# A nanobody against a Gcp-like domain, mutation by mutation

The starting design was a 124-residue nanobody that sat with its CDR3 loop alongside a β-strand of its target, a Gcp-like domain-containing protein from Mycoplasmatota.

Target sequence: MNLFYDTCLDDLVIILFDQHFNLIAFKKIDKLNKKVDVVPKLTKDILDENNLNINNIKSFYLNIGPGSFTGSRIAVTYLKTIAQILKTDIYTTTSYLLINKQTKNHIIYLKSSKYSCYEIILDQNKNVISTSLIQNKQIDEINYTDLIYNFSNYLDIFTKVDNLENLKVMYFHEPQIGDIK

Starting nanobody: QVQLQESGGGLVQAGDSLRLSCAASGRGFSIYYMGWFRQAPGKEREFVAGILFSDGKAHYADFVKGRFTISRDNVKNTVYLQMNSLKPEDTAVYYCAAEIRRRIGGIKYYQLYWGQGTQVTVSS

Structure prediction before any mutation:
């Protein structure tokens, strides 16, 4: 059994798959501000409803950002703790790789604040060339319907974490207020 | 409680057509997404087709290749799978699946429900 987590953006998404990445169950909550207590609760609920416990999970798959600073840290902190104890494998992807997989666009606009977004530019190998904070553009959103029902197509954008000490949230530099002119 | 009831399965010959139906019943819910999965003996369950109930946007697995068409009826809370040009390889149990939205205390929750399945057998 495998679990996927995305806590980085506005929604909370947890997906349960079998060993072949066939969909078993998922839980999604729209526009949830306070995710910290909800992530462990939904994890327990999805496992209990399927007659599983956490030691039945072979691997975690997660989005590490960019996203909200607090939201991006919730899944990383929670799953890193479990994986240290149970020696569970962790695989990671990013918000921009998820969107690139769905749209094929190499310029990606992620929400940053009410009036600004991150512009992220990828090269042909999907490496980040540049990031910028810009005025609101039409932001790109993750199509979770496609992700939930076609998850095995996304396996190629996930990277195994070889050492849990190296598992870190992906986020961009915040503008320093002292540097604003 | 939400319950899913499949119907329309059966035994047919290669080249024939079948239409599967799945109706959702219960209280206090709306359908966000519905679709079909199938499982052949000794194989894993696989996605076949799905449809968004809001606008009718459909998604198909590659093996469908235009042979199957998914549609929905918002009034009856029902999804349909029209299966044309059936092949022996299409023999499987077909499961309805629904992504159900509930609003509890002002929060929207989405959860997956499964039907019990309907057998489709395609003889050569």
């Amino acid at each position: 059994m495998n679990l996927f987590y995305d806590t980085c953006l506005d929604d909370l998404v947890i997906i349960l798959f079998d060993q072949h990445f066939n969909l078993i169950a998922f839980k999604k909550i729209d526009k949830l501000n306070k995710k910290v207590d909800v992530v462990p609760k939904l994890t327990k609920d999805i496992l209990d409803e399927n007659n599983l416990n956490i030691n039945n999970i072979k691997s975690f798959y997660l989005n590490i950002g960019p996203g909200s600073f607090t939201g991006s840290r919730i899944a990383v902190t929670y799953l890193k703790t479990i994986a240290q104890i149970l020696k569970t494998d962790i695989y990671t992807t990013t918000s921009y790789l998820l969107i690139n997989k769905q749209t094929k666009n190499h310029i990606i606009y992620l929400k940053s604040s009410k009036y600004s977004c991150y512009e992220i530019i990828l090269d042909q190998n999907k490496n980040v060339i540049s990031t910028s904070l810009i005025q609101n553009k039409q932001i790109d959103e993750i199509n979770y319907t496609d992700l939930i029902y076609n998850f095995s197509n996304y396996l190629d954008i996930f990277t195994k974490v070889d050492n849990l000490e190296n598992l870190k949230v992906m986020y961009f530099h915040e503008p320093q207020i002292g540097d604003i002119k | 409680q939400v319950q899913l009831q499949e119907s329309g399965g059966g035994l047919v010959q290669a080249g024939d057509s079948l239409r599967l139906s799945c109706a959702a019943s219960g209280r206090g819910f709306s359908i966000y997404y519905m679709g079909w999965f199938r499982q052949a003996p000794g194989k894993e369950r696989e996605f076949v087709a799905g449809i968004l109930f809001s606008d009718g946007k459909a998604h198909y697995a590659d093996f469908v290749k235009g042979r199957f068409t998914i549609s929905r009826d918002n009034v009856k809370n029902t999804v349909y799978l029209q299966m044309n040009s059936l092949k022996p390889e299409d023999t499987a149990v077909y499961y309805c699946a629904a992504e159900i939205r509930r609003r509890i205390g002002g929060i929207k929750y989405y959860q997956l429900y499964w039907g019990q399945g309907t057998q489709v057998t395609v003889s050569s």

All structures and outcomes here were computed by a prediction model, and none was measured at the bench. Numbering is sequential along each chain and follows no antibody scheme.

In CDR3, K108 and Y110 formed backbone-to-backbone hydrogen bonds with target D30 and K28, respectively. Binder Y109 and L112 covered hydrophobic side chains on and beside that strand, while binder Y33, F37 and E99 gathered around Y149 on a target helix. From the framework, W114 hydrogen-bonded to the backbone of target I24, and E44 met the target loop carrying D18, H20 and N22.

Each variant was made from the best design so far, called the parent, and compared with it.

## The tyrosines of CDR1 and CDR3

Y33H replaced the CDR1 tyrosine that rested against target Y149. Predicted affinity decreased sharply. The model could no longer place the nanobody with confidence, so there were no new contacts to read. The smaller, more polar histidine may have covered the target's ring too poorly.

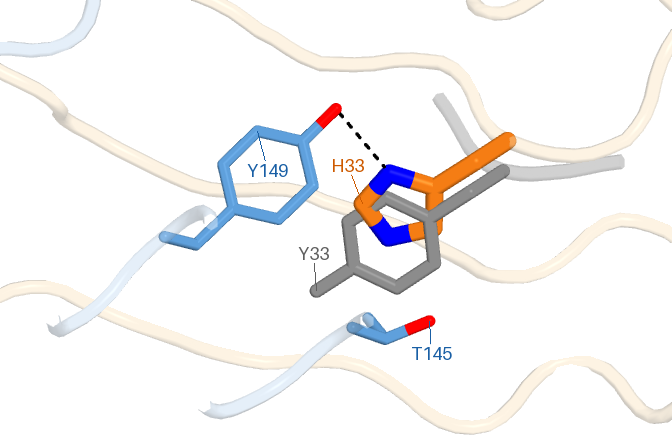
Y33H beside target T145 and Y149, with the old side chain in gray, the new one in orange and target residues in blue. Dashes in these pictures mark polar contacts in a single prediction; only those that persist from model to model count as bonds in the text.

Y109R put arginine in place of the CDR3 tyrosine lying on target I29. This variant was far less likely to bind, by the model, and had no reliable pose. A flexible, charged side chain was probably a poor substitute for a ring against isoleucine.

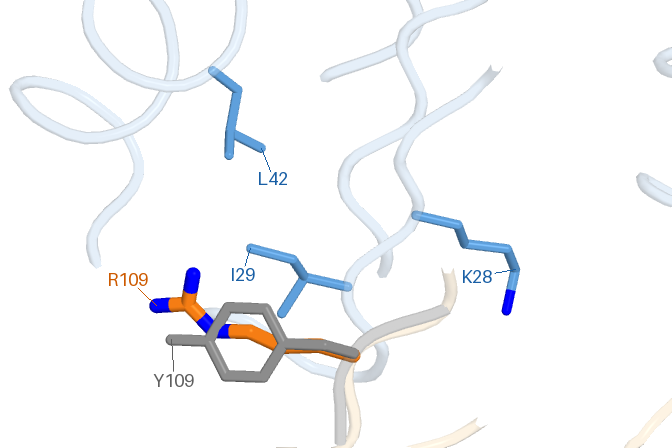
Y109R with target K28, I29 and L42.

Y110W enlarged a residue that paired with the backbone of target K28, leaned on K28 and D30, and hydrogen-bonded to D30. It underperformed badly in silico, and the starting design remained the parent. No dependable complex emerged, perhaps because the bulky indole did not fit beside the strand.

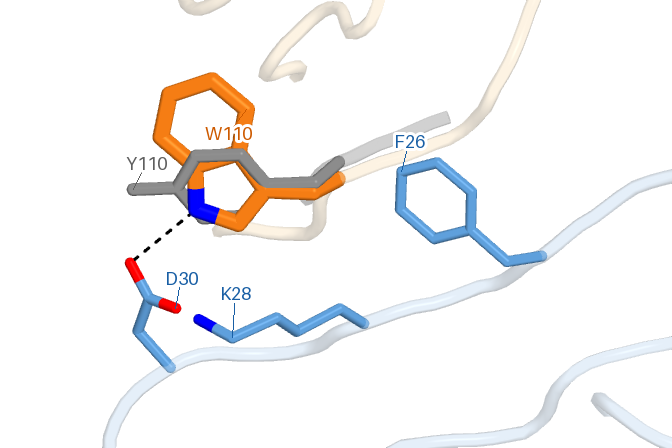
Y110W with target F26, K28 and D30.

## Around target K27, Y149 and F26

Q111D changed a CDR3 glutamine that only grazed target F26, K27 and E49. The modelled interaction became much stronger, and this variant became the parent. D111 formed a salt bridge with target K27. The likely gain was that a loosely engaged neutral side chain now supplied a complementary charge, right next to the backbone pairing.

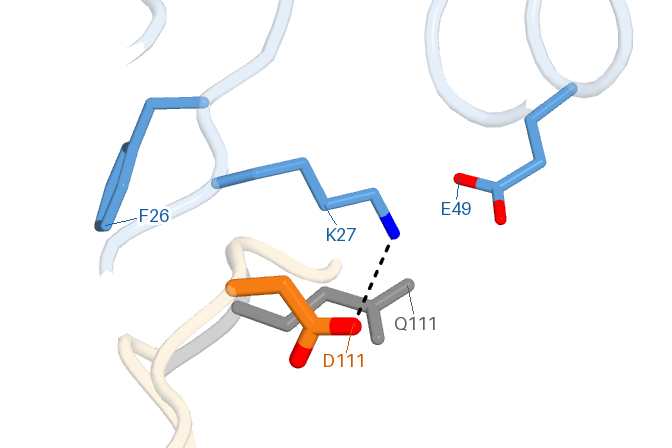
Q111D with target F26, K27 and E49.

Y33V placed a small, branched hydrophobe where the new parent's tyrosine touched both T145 and Y149 of the target. Predicted affinity fell steeply, and the nanobody's placement became uncertain. Hydrophobicity alone was apparently insufficient, since valine has neither the reach nor the flat face of tyrosine.

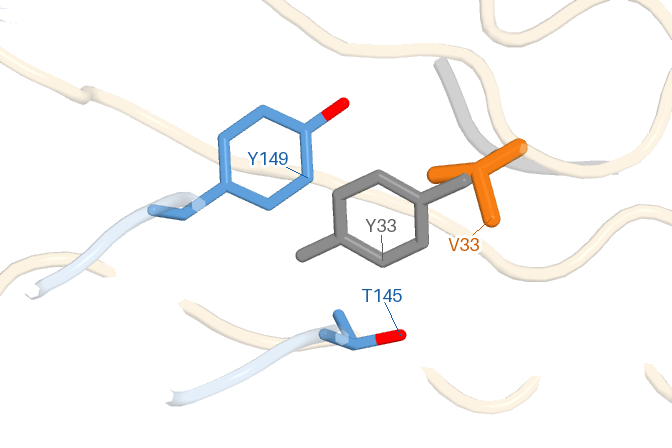
Y33V with target T145 and Y149.

L112F altered the CDR3 leucine nestled against target L23, A25 and F26. The variant fell far short of the parent in silico, with no trustworthy pose. Both side chains are hydrophobic, so shape was the more plausible problem: a rigid ring may not have fitted the space that held leucine.

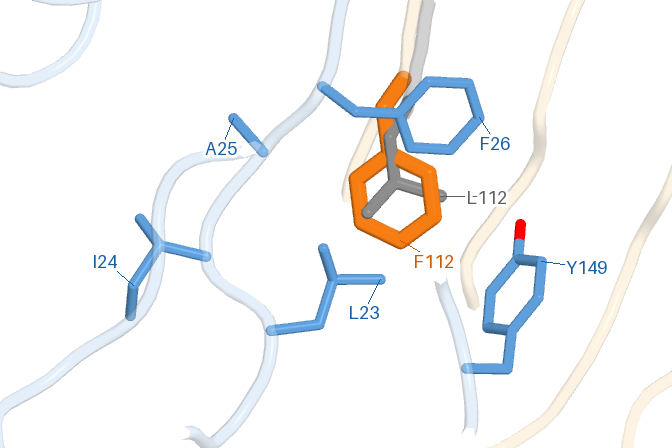
L112F with target L23, I24, A25, F26 and Y149.

## CDR3 along the strand and the adjoining loop

Y110Q and L112V came together, shrinking both the tyrosine on target K28 and D30 and the leucine on target L23, A25 and F26. The modelled interaction became much weaker, and no clear binding mode remained. Valine may have been too short for the hydrophobic patch, but the effects of the two mutations could not be separated.

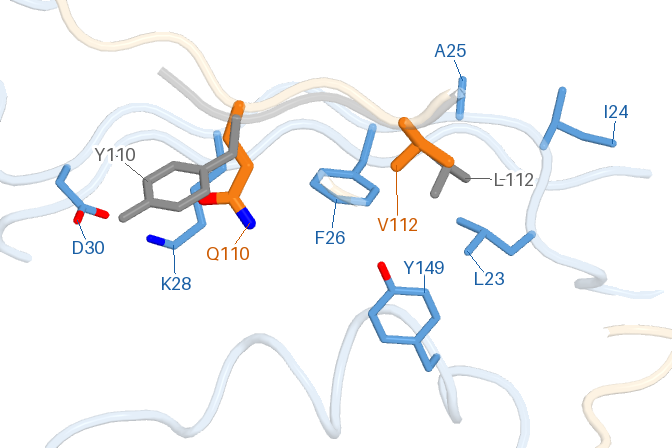
Y110Q and L112V, laid onto the parent's pose, with target residues including L23, A25, F26, K28 and D30.

I107H was combined with Y110N. Binder I107 had only brushed target I29, D30 and L32, whereas Y110 lay against target K28 and D30. Predicted affinity increased, and both mutations were carried forward.

H107 settled against target I29 and L32 and hydrogen-bonded to the backbone of target K31. N110 kept the backbone pairing with target K28 while giving up the tyrosine's other contacts. Binder R101 gained a salt bridge with target D30, although it also came near the positive charge of target K28. Closer packing at 107 may have helped, or the smaller asparagine may have made room for R101; neither mutation was tested alone.

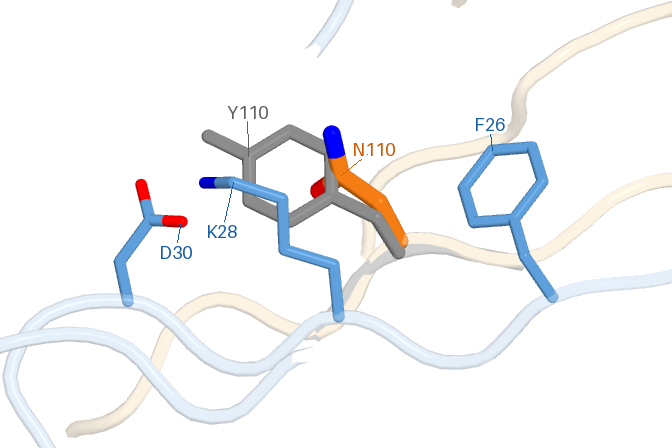
Y110N with target F26, K28 and D30.

R103L exchanged a CDR3 arginine that had no persistent contact with the target. The variant outperformed the parent in silico and took its place. Leucine made no lasting contact either, so the contacts did not explain the gain. An indirect effect on loop shape or overall charge was possible.

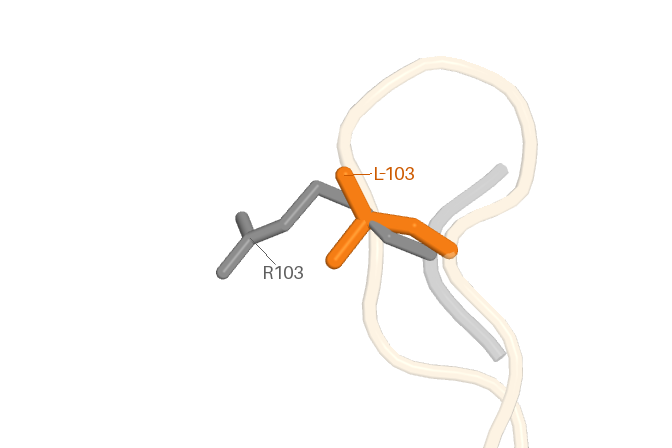
R103L, with no target residue near enough to be drawn.

H107L replaced the histidine that, in this parent, rested on target I29 and L32. Predicted affinity was essentially unchanged, and histidine stayed. Leucine covered the same residues, which suggested that the position needed nothing specific to the imidazole ring.

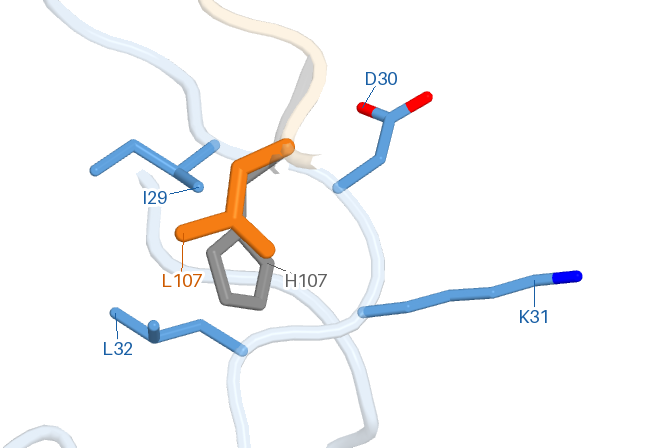
H107L with target I29, D30, K31 and L32.

## The helix contact and the surface around target I29

Y33R introduced a long, positively charged side chain where tyrosine met target T145 and Y149. By the model, binding became much less likely. R33 touched T145 and hydrogen-bonded to it but no longer lay against Y149. New packing elsewhere, of binder E99 on target Y149 and binder N110 on target K28, did not compensate. Taken with the histidine and valine variants, this pointed to a need for a large aromatic ring against Y149.

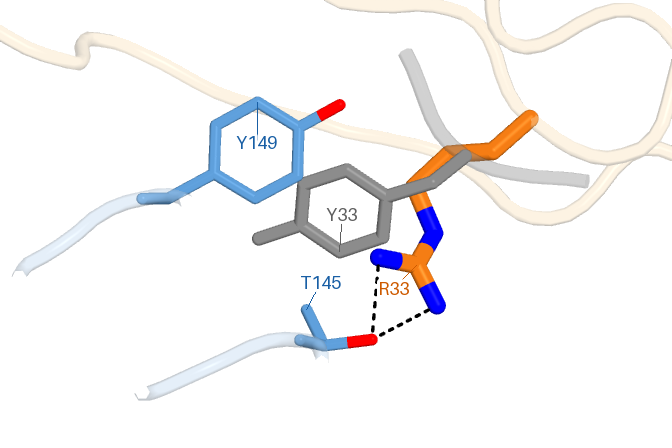
Y33R with target T145 and Y149.

Y109W widened the ring that sat on target I29. The modelled interaction weakened greatly. W109 kept the contact with I29 and also reached target L42, so the contacts offered no clear reason for the loss. Fitting the indole may have strained the loop; touching more of the target was no guarantee of a better prediction.

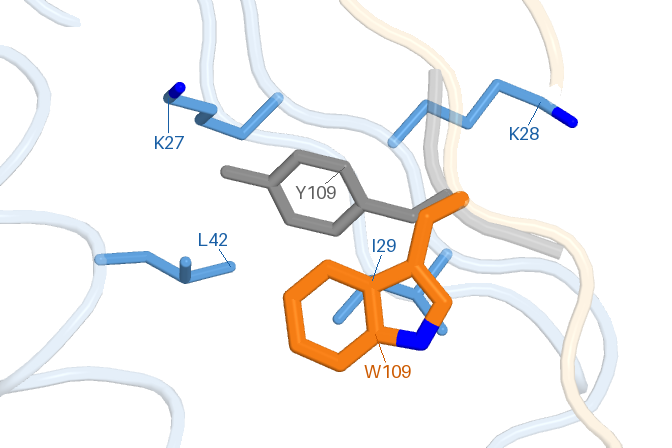
Y109W with target K27, K28, I29 and L42.

Y109W was then paired with D111K, changing both the ring on target I29 and the aspartate bridged to target K27. The pair underperformed the parent in silico. W109 again reached target I29 and L42, while K111 sat near the like charge of K27 and formed a salt bridge with target E49. The loss was smaller than with Y109W alone, so in that setting E49 may have offered a useful alternative partner.

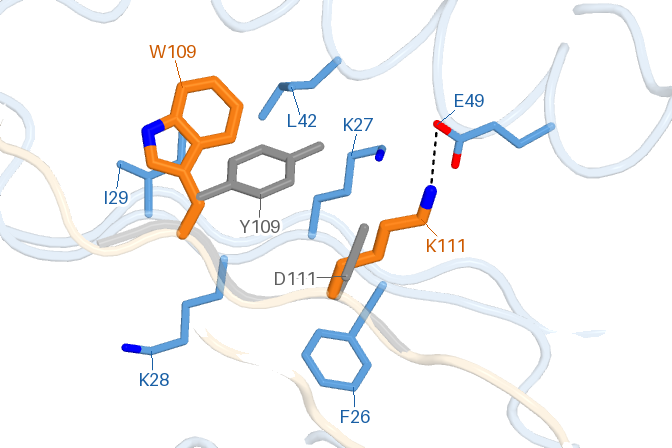
Y109W and D111K with target residues including K27, I29, L42 and E49.

## The charged residues of CDR3

R101L removed the arginine that formed a salt bridge with target D30 while lying close to target K28. Predicted affinity dropped a long way. L101 had no stable contact with the target, and added hydrogen bonds from binder H107 and K108 to the target's D30–K31 segment did not make up for it. The attraction to D30 had probably outweighed any repulsion from K28.

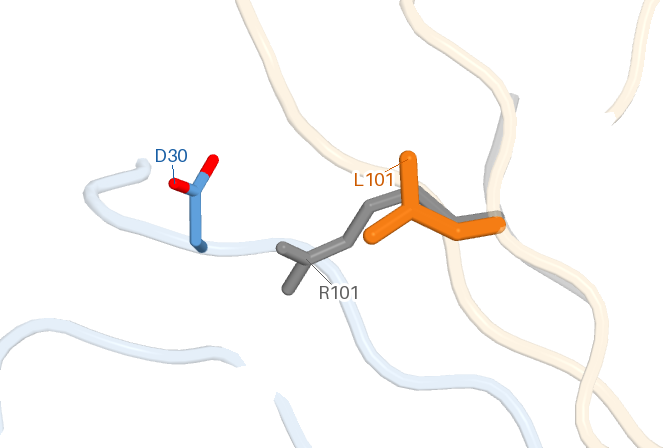
R101L with target D30.

K108D and Y109K changed neighbouring residues: the lysine that touched target D30 and paired with its backbone, and the tyrosine on target I29. The modelled interaction got weaker. The backbone pairing survived and K109 still lay on I29, but D108 brought a negative charge next to D30, and binder R101 lost its salt bridge there. Both the disturbed charges and the missing ring could have contributed.

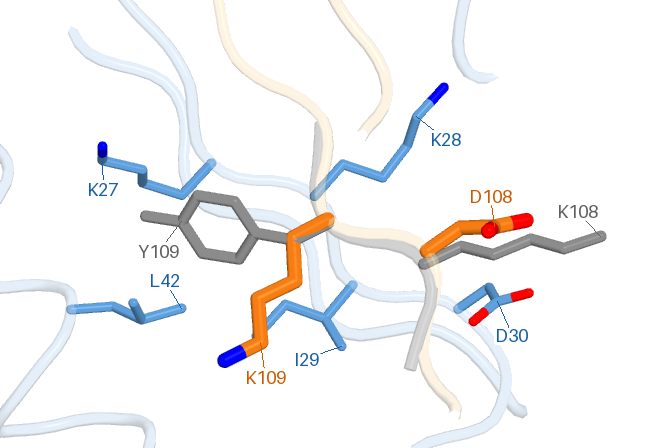
K108D and Y109K with target K27, K28, I29, D30 and L42.

E99D shortened by one methylene the glutamate that lay on target F26 and hydrogen-bonded to target Y149. This small change brought a large decrease in predicted affinity. D99 still touched F26, but the hydrogen bond was gone. With the charge unchanged, the likely cause was that the carboxylate could no longer reach Y149.

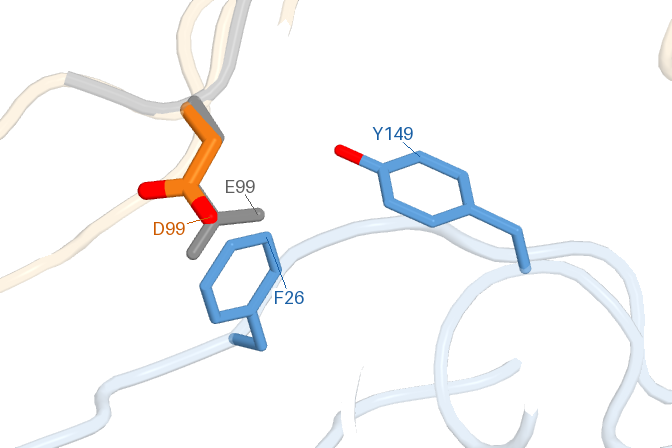
E99D with target F26 and Y149.

R101Y and K108R altered partners of target D30: the arginine that bridged to it and the lysine that paired with its backbone. The variant was much less likely to bind, by the model, which settled on no convincing arrangement. Tyrosine cannot form the salt bridge, so the result was consistent with R101L, though a cost from K108R could not be excluded.

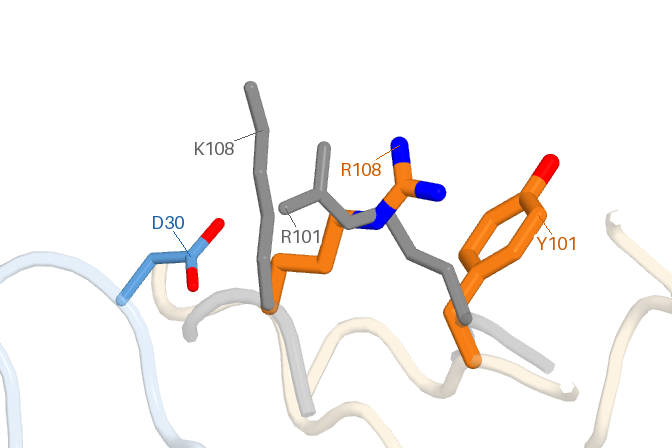
R101Y and K108R with target D30.

N110Y and D111S restored the original tyrosine at the position paired with the backbone of target K28 and removed the carboxylate facing target K27. The combination heavily underperformed in silico. Y110 again leaned on target K28 and D30, and S111 touched K27 with a hydrogen bond in place of the salt bridge. Farther away, binder Y33 lost contact with target T145 and Y149. The pair may have shifted the nanobody on the strand enough to loosen its hold on the helix.

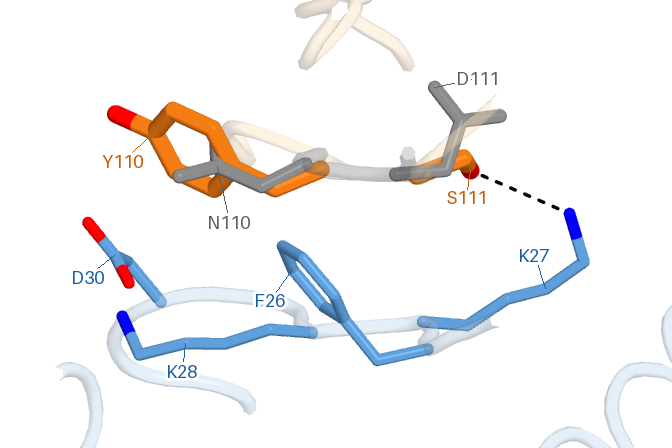
N110Y and D111S with target F26, K27, K28 and D30.

## The whole interface

The best design carried R103L, I107H, Y110N and Q111D, all in CDR3. Its modelled interaction was much stronger than that of the starting design, and its interface was predicted with confidence.

Final nanobody: QVQLQESGGGLVQAGDSLRLSCAASGRGFSIYYMGWFRQAPGKEREFVAGILFSDGKAHYADFVKGRFTISRDNVKNTVYLQMNSLKPEDTAVYYCAAEIRRLIGGHKYNDLYWGQGTQVTVSS

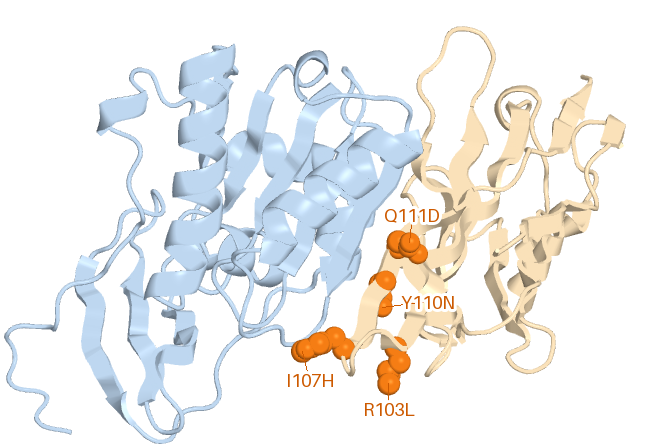
The final complex, with the target in pale blue, the nanobody in pale orange and the side chains that differ from the start as orange spheres.

The predictions favored a binder whose CDR3 backbone paired with target K28 and D30 through positions 110 and 108, with complementary charges alongside: aspartate at 111 for target K27 and arginine at 101 for target D30. Asparagine sufficed at 110 when introduced with H107. Histidine and leucine served about equally at 107 against target I29 and L32, and leucine was preferred to arginine at 103 without any steady contact.

Elsewhere, the model favored closely matched shapes: tyrosine at 109 on target I29, and leucine at 112 on target L23, A25 and F26. Target Y149 was best served by tyrosine at 33 and a glutamate at 99 long enough to hydrogen-bond to it. Binder framework residues F37 and F47 also lay against Y149, and W114 against target L23, though none of these was varied.

The changes to avoid, by these predictions, were bulkier rings at binder positions 109, 110 and 112, a positive charge at 109, loss of the tyrosine at 33, a shorter acid at 99, and removal of the arginine at 101 that paired with target D30.